Client: The target is the BclA C-terminal domain-containing protein from Paenibacillus.

Target sequence: MDNVTANSLSAFSSASQLLKAGVPIAFHEITAKNGKGITLIEGTGDIHLSPNAVYFVSYSIGVTIPKDYNEVTTILSLNNEVLNSSLSSNSNFPPGVSGNLSGSAIVNTKTGPNILTLVGEFGETVYDNACINIVRIA

Starting minibinder: SSAEEARERRKQLYIDLLKELYQILKENADSEYADATWAAIQTALEMARAQFGPMDLEEIVSN

Folding the sequences together gives this model.
């Protein structure tokens, strides 16, 4: 007997991804999914959210500091508009070593299409162990 | 303008996030999403504590 009181999705990627700023980080495996309000094609980075709802989003991701920079920064975007509350940055690890970033946001979806992405803000960075969790909260 | 200022700004973003989540919980206490909202509060609080040290939810949300 299933209880579907909230929409949720958890997704993960163990892949090493070398991506330029603005290119969505991909999630290769959906590890949990409830309801129909959150969709993702495994191996892509465009997460579709049903309209007229409120979601809580959290992420964790392994990163390296991009070449020619002294820090690394990730942020969530909804329809290519950054969600400032989700910004995460770090500079406390050596070149070529992975560090970790994490962030979260409240996402209010609009009547039209709502595409959520996780992106680096500058440079070209190696990402690994990307994890994202999304739950509807209103 | 320093690393300290950036850290304080990120901490304040979490404080504001927790306040907003708590307001959503209060406004929707009878909804099917109340348990999910409470779980989101706990998640955000744990993430903030991991980054910024002790935080008191009651102090942040001030009833």
């Amino acid at each position: 007997m299933d209880n579907v009181t909230a929409n949720s999705l958890s997704a993960f990627s163990s892949a090493s991804q070398l991506l330029k700023a603005g290119v969505p980080i991909a999630f290769h495996e959906i590890t949990a999914k409830n309801g129909k309000g959150i969709t993702l094609i495994e191996g892509t980075g465009d997460i579709h959210l049903s309209p007229n709802a409120v979601y809580f989003v959290s992420y964790s991701i392994g990163v390296t500091i991009p070449k020619d920079y002294n820090e690394v920064t990730t942020i969530l975007s909804l329809n290519n508009e950054v969600l400032n509350s989700s910004l995460s940055s770090n500079s406390n690890f050596p070149p070529g070593v992975s560090g970790n970033l994490s962030g979260s946001a409240i996402v209010n979806t609009k009547t039209g299409p709502n595409i959520l992405t996780l992106v680096g803000e500058f440079g070209e960075t190696v990402y690994d162990n990307a994890c994202i969790n999304i739950v509807r909260i209103a | 303008s320093s690393a300290e200022e950036a850290r304080e700004r990120r901490k304040q973003l979490y404080i504001d996030l927790l306040k907003e989540l708590y307001q959503i919980l209060k406004e929707n206490a009878d909804s099917e999403y109340a348990d999910a909202t409470w779980a989101a509060i706990q998640t955000a609080l744990e993430m903030a504590r991991a980054q910024f040290g002790p935080m008191d939810l009651e102090e942040i949300v001030s009833n």

Consultant: Every gain, loss or lack of change discussed here, like every structure, is a computational estimate rather than a measurement.

Client: What does L21->Y do in the binder's first helix?

Consultant: It ranks far worse, so the starting design remains the running best. L21 rests against the target's F56 and I106, whereas the tyrosine mutant cannot be placed reliably on the target. A larger ring with a polar hydroxyl probably fits poorly against these two hydrophobic side chains.

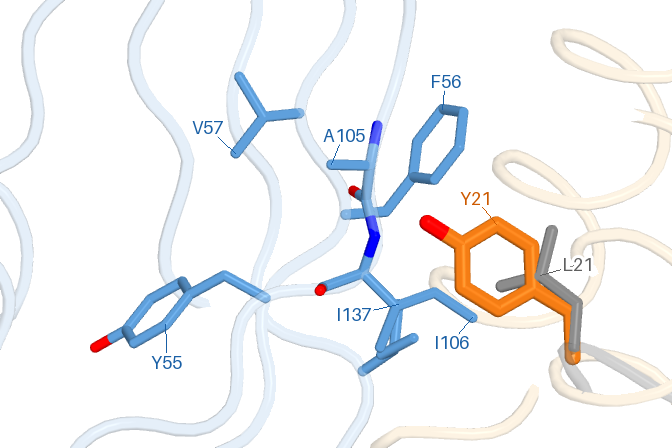
L21->Y overlaid on the earlier pose near target F56 and I106, with the old side chain gray, the new one orange and target residues blue. These views use one predicted model apiece and draw its polar contacts as dashes; the text follows the consensus of the predictions, so the two can differ.

Client: What about Y14->L together with I24->F, in the same helix?

Consultant: The pair is predicted to impair binding severely and is dropped. The binder adopts a different pose. Y14 only grazes target S102, G103 and S104, while L14 meets target N133. F24 keeps the partners of I24, target I106 and I137. Fitting its ring there may force the shift, but neither replacement can be blamed alone.

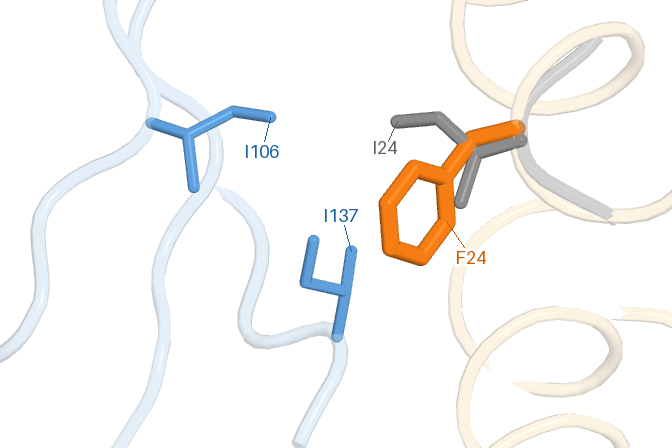
I24->F beside target I106 and I137, with the old binder overlaid on the new pose.

Client: How does A6->M, near the start of the binder, fare?

Consultant: Predicted affinity increases, and this mutant becomes the running best. Neither alanine nor methionine holds a steady contact with the target here. Elsewhere, binder L17 gains contact with target S104, and binder Q51 gains a hydrogen bond to target S102. The benefit may come from a subtle change in how the helices sit.

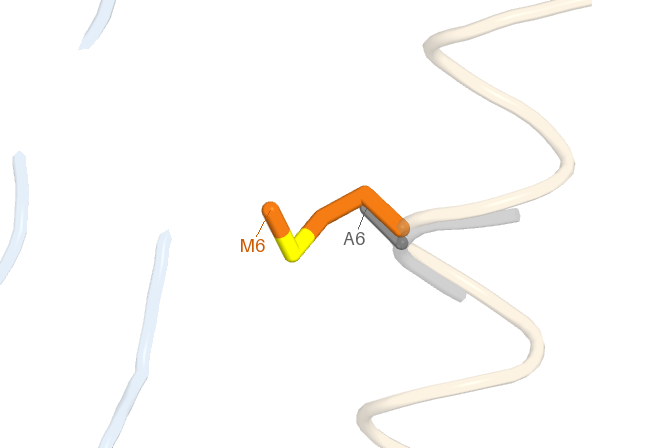
A6->M on the binder, with no target residue close enough to be drawn.

Client: With M6 in place, what happens with L21->F?

Consultant: It is predicted to be highly damaging, so L21 stays. Leucine's fit against target F56 and I106 gives way to an uncertain placement of the binder. Phenylalanine lacks tyrosine's hydroxyl and still fares badly, which suggests that the trouble with both is the size or flat shape of the ring.

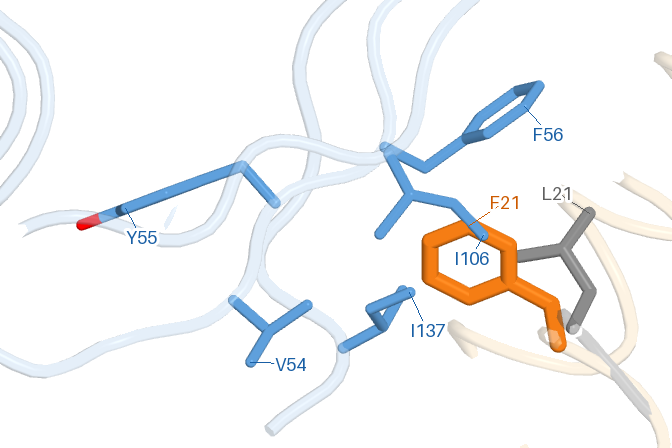
L21->F overlaid on the earlier pose near target V54, F56, I106 and I137.

Client: And D16->R in the first helix, with A44->L in the second?

Consultant: This mutant is predicted to bind much more weakly and is set aside. Position 16 has no lasting target contact with either residue, and position 44 touches target F56 with both. However, binder L17 trades target S104 and A105 for S85, and binder R10 loses target L87. The bulkier leucine may wedge the binder out of position, though the charge reversal could also contribute.

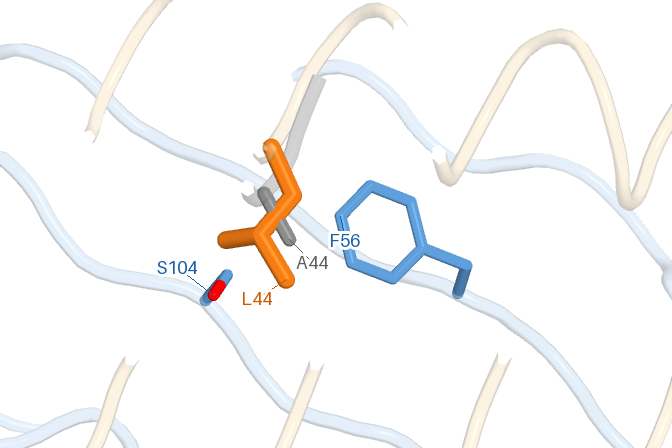
A44->L beside target F56 and S104.

Client: What is the effect of Y33->D, in the second helix?

Consultant: Predicted affinity decreases sharply, and Y33 is retained. The tyrosine lies against the target's A6, R136, I137 and A138 and forms a hydrogen bond to R136. With aspartate, no dependable pose emerges. A negative charge might seem a good partner for arginine, but such a short side chain probably cannot replace the ring's reach and broad surface.

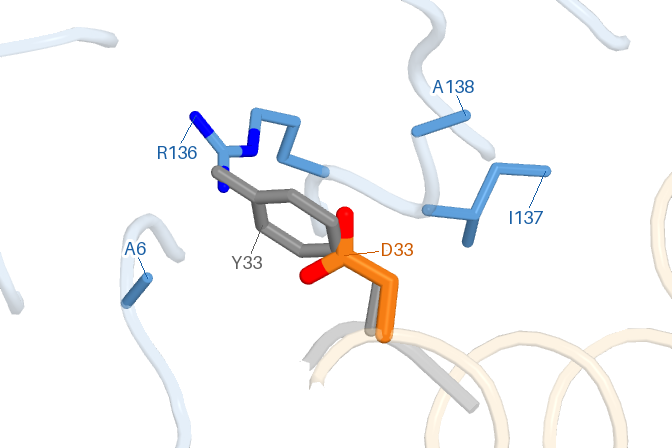
Y33->D near target A6, R136, I137 and A138.

Client: How about L13->N in the first helix, plus D35->E in the second?

Consultant: Together they are predicted to improve binding, and both join the running best. L13 leans on target S85. N13 keeps that contact and adds a hydrogen bond to the backbone of target N84, so an amide seems well suited to this polar spot. D35 has no stable contact, and E35 just brushes target N3. The new hydrogen bond is a plausible explanation, but the two effects cannot be separated.

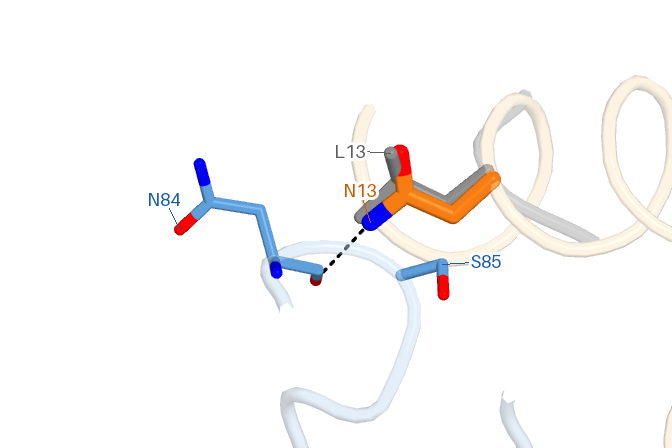
L13->N beside target N84 and S85.

Client: What comes of combining R10->K, in the first helix, with Y33->H?

Consultant: The combination ranks far worse than the running best, and neither is kept. R10 lies along target L87 and S88, while K10 loses L87 but still touches S88 and hydrogen-bonds to it. H33 still meets target R136, I137 and A138, without tyrosine's hydrogen bond to R136. Both replacements look conservative, yet each gives up an interaction, and either loss could matter.

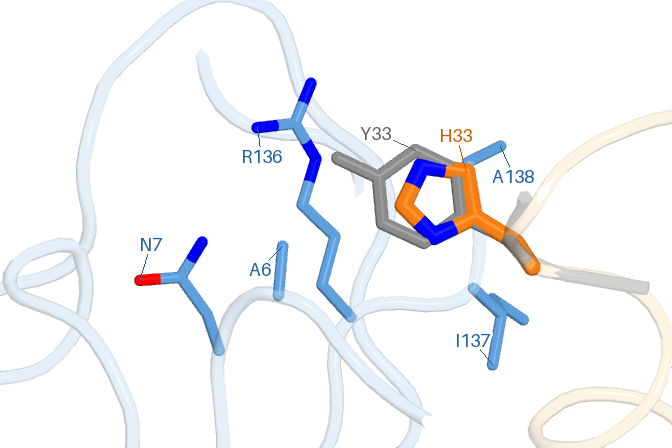
Y33->H near target A6, N7, R136, I137 and A138.

Client: And R10->M on its own?

Consultant: That mutant is predicted to bind more tightly and takes over as the running best. Methionine preserves arginine's contacts with target L87 and S88 and also reaches S89. Its flexible, uncharged chain probably suits the hydrophobic L87 better than a side chain with a charged tip does.

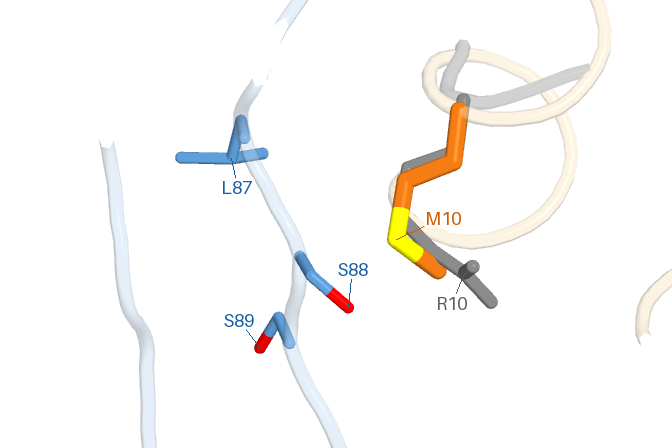
R10->M beside target L87, S88 and S89.

Client: What does S62->N do in the binder's third helix?

Consultant: It is predicted to be tolerated, with no clear gain, so the running best keeps S62. Neither side chain engages the target, and exchanging one small polar residue for another outside the interface would be expected to matter little.

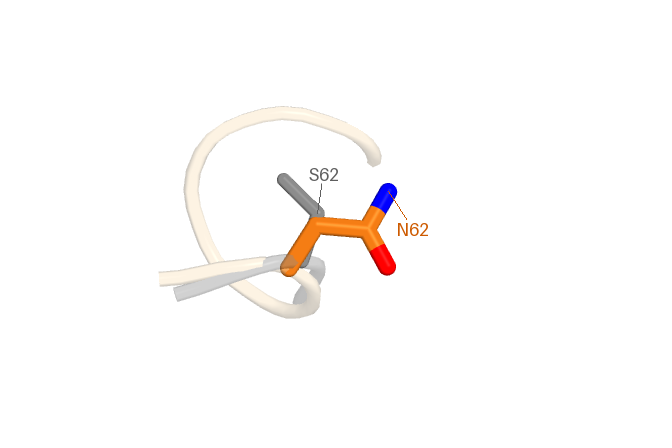
S62->N, with no target residue near enough to appear.

Client: Back in the first helix, how does L17->F turn out?

Consultant: Predicted affinity decreases greatly, and the leucine stays. L17 nestles against the target strand carrying S104, A105 and I106, but the phenylalanine mutant has no well-defined placement. As at binder position 21, being hydrophobic is apparently not enough, and the space may be too tight for a rigid ring.

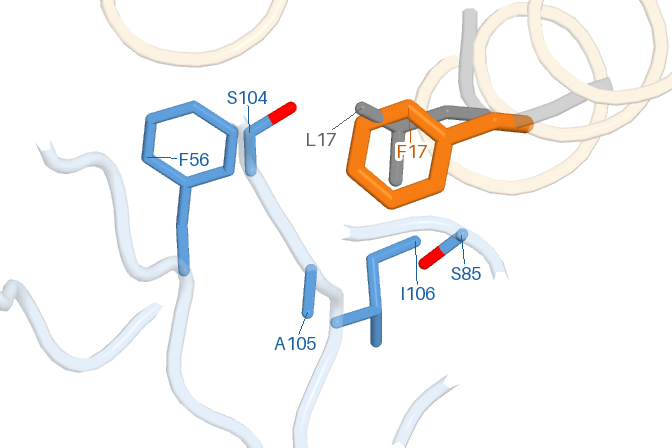
L17->F near target F56, S85, S104, A105 and I106.

Client: What about A39->E, in the second helix?

Consultant: It ranks about the same and is not carried forward. Position 39 makes no persistent contact before or after. The glutamate can presumably stay exposed to water, where its charge costs little.

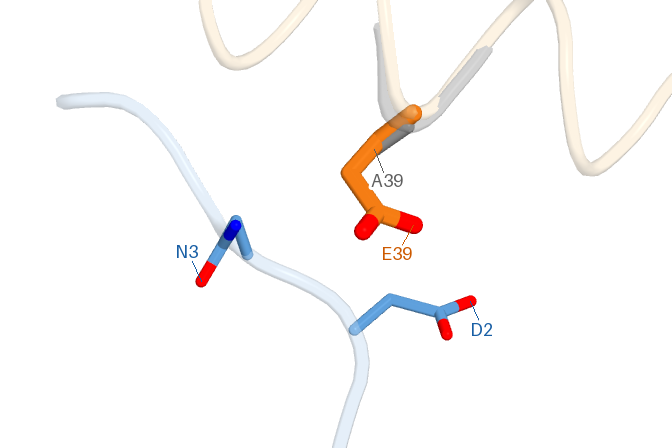
A39->E with target D2 and N3.

Client: How do R9->I and Y14->S do together in the first helix?

Consultant: Predicted affinity is essentially unchanged, and the running best stands. R9 only skims target N84 and L87, as Y14 does target S102, G103 and S104. Neither I9 nor S14 maintains a contact. Those glancing touches seem to contribute little, although opposing effects could cancel in a pair.

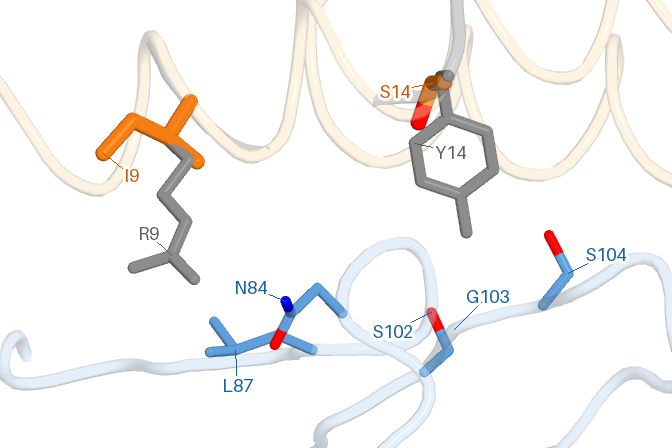
R9->I and Y14->S with target N84, L87, S102, G103 and S104.

Client: And Y14->F alone?

Consultant: This ranks about level with the running best, which keeps Y14. The tyrosine lightly brushes target S102, G103 and S104, and phenylalanine does the same with G103 and S104, so the hydroxyl appears dispensable. Tolerance at this position also makes I24->F the likelier culprit in its earlier pairing with Y14->L, without proving it.

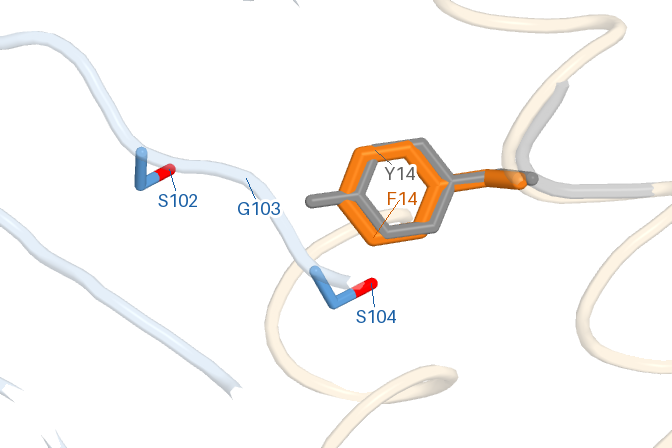
Y14->F near target S102, G103 and S104.

Client: What happens with L17->E in the first helix and A40->D in the second?

Consultant: They are predicted to be very damaging, and both are discarded. In the running best, L17 covers target S104, A105 and I106, and A40 sits against target F56. The mutant yields no trustworthy pose. Burying carboxylates against this largely nonpolar surface would strip them of water with no positive charge to compensate, though the share of each replacement is unknown.

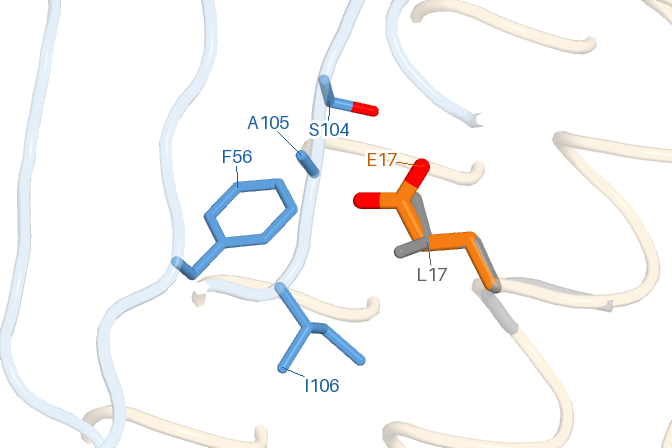
L17->E overlaid on the earlier pose near target F56, S104, A105 and I106.

Client: How does Y33->R compare with the running best?

Consultant: It is predicted to bind more weakly, so tyrosine remains. Y33 contacts target R136, I137 and A138 and hydrogen-bonds to R136. R33 instead touches target V4 and A138 and brings its positive charge close to that of R136. Binder T37 also loses both its contact with target I137 and its hydrogen bond to that residue's backbone. Repulsion between the arginines may loosen this end of the helix.

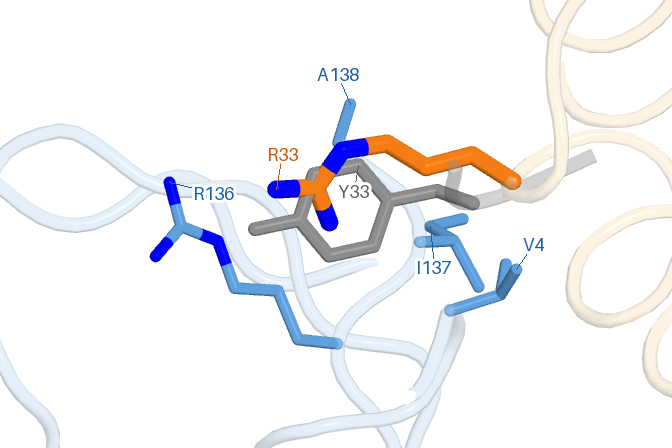
Y33->R near target V4, R136, I137 and A138.

Client: Which design comes out best overall?

Consultant: The one carrying A6->M, R10->M, L13->N and D35->E. It ranks far better than the start, and its interface is predicted with confidence. In this model binder M6 lies against target L87 and S89, contacts it lacks when first introduced.

Final minibinder: SSAEEMRERMKQNYIDLLKELYQILKENADSEYAEATWAAIQTALEMARAQFGPMDLEEIVSN

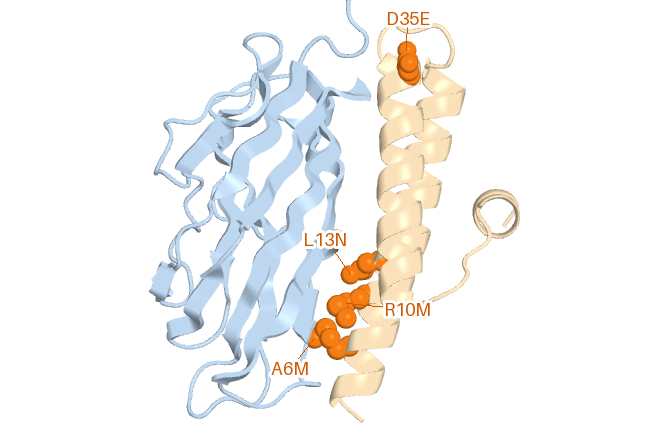
The whole final complex, with the target pale blue, the binder pale orange and the side chains that differ from the start as orange spheres.

Client: So what does this target want from a binder?

Consultant: The predictions favor a close, nonpolar fit over the target strands bearing F56, I106 and I137. On the binder's first helix, that means aliphatic side chains at L17, L21 and probably I24, with E20 also resting on target I106. On the second, small residues at A40, T43 and A44 lie over target F56, while the longer M47 reaches target S58 and S102 through S104.

Around that center, they favor well-placed hydrogen bonds: binder Y33 to target R136, T37 to the backbone of target I137, Q51 to target S102, and N13 to the backbone of target N84. Tyrosine at binder position 33 offers both a broad ring and a hydroxyl, and no mutant replacing it does as well. Methionine is predicted to be advantageous at binder positions 6 and 10, beside target L87 through S89. Binder positions 9, 14, 39 and 62 appear more forgiving.

The predictions argue against aromatic rings at binder positions 17 and 21 and against aspartate or arginine at 33. With less certainty, because the evidence comes from paired replacements, they also disfavor extra bulk at 24 and 44 and acidic side chains at 17 and 40.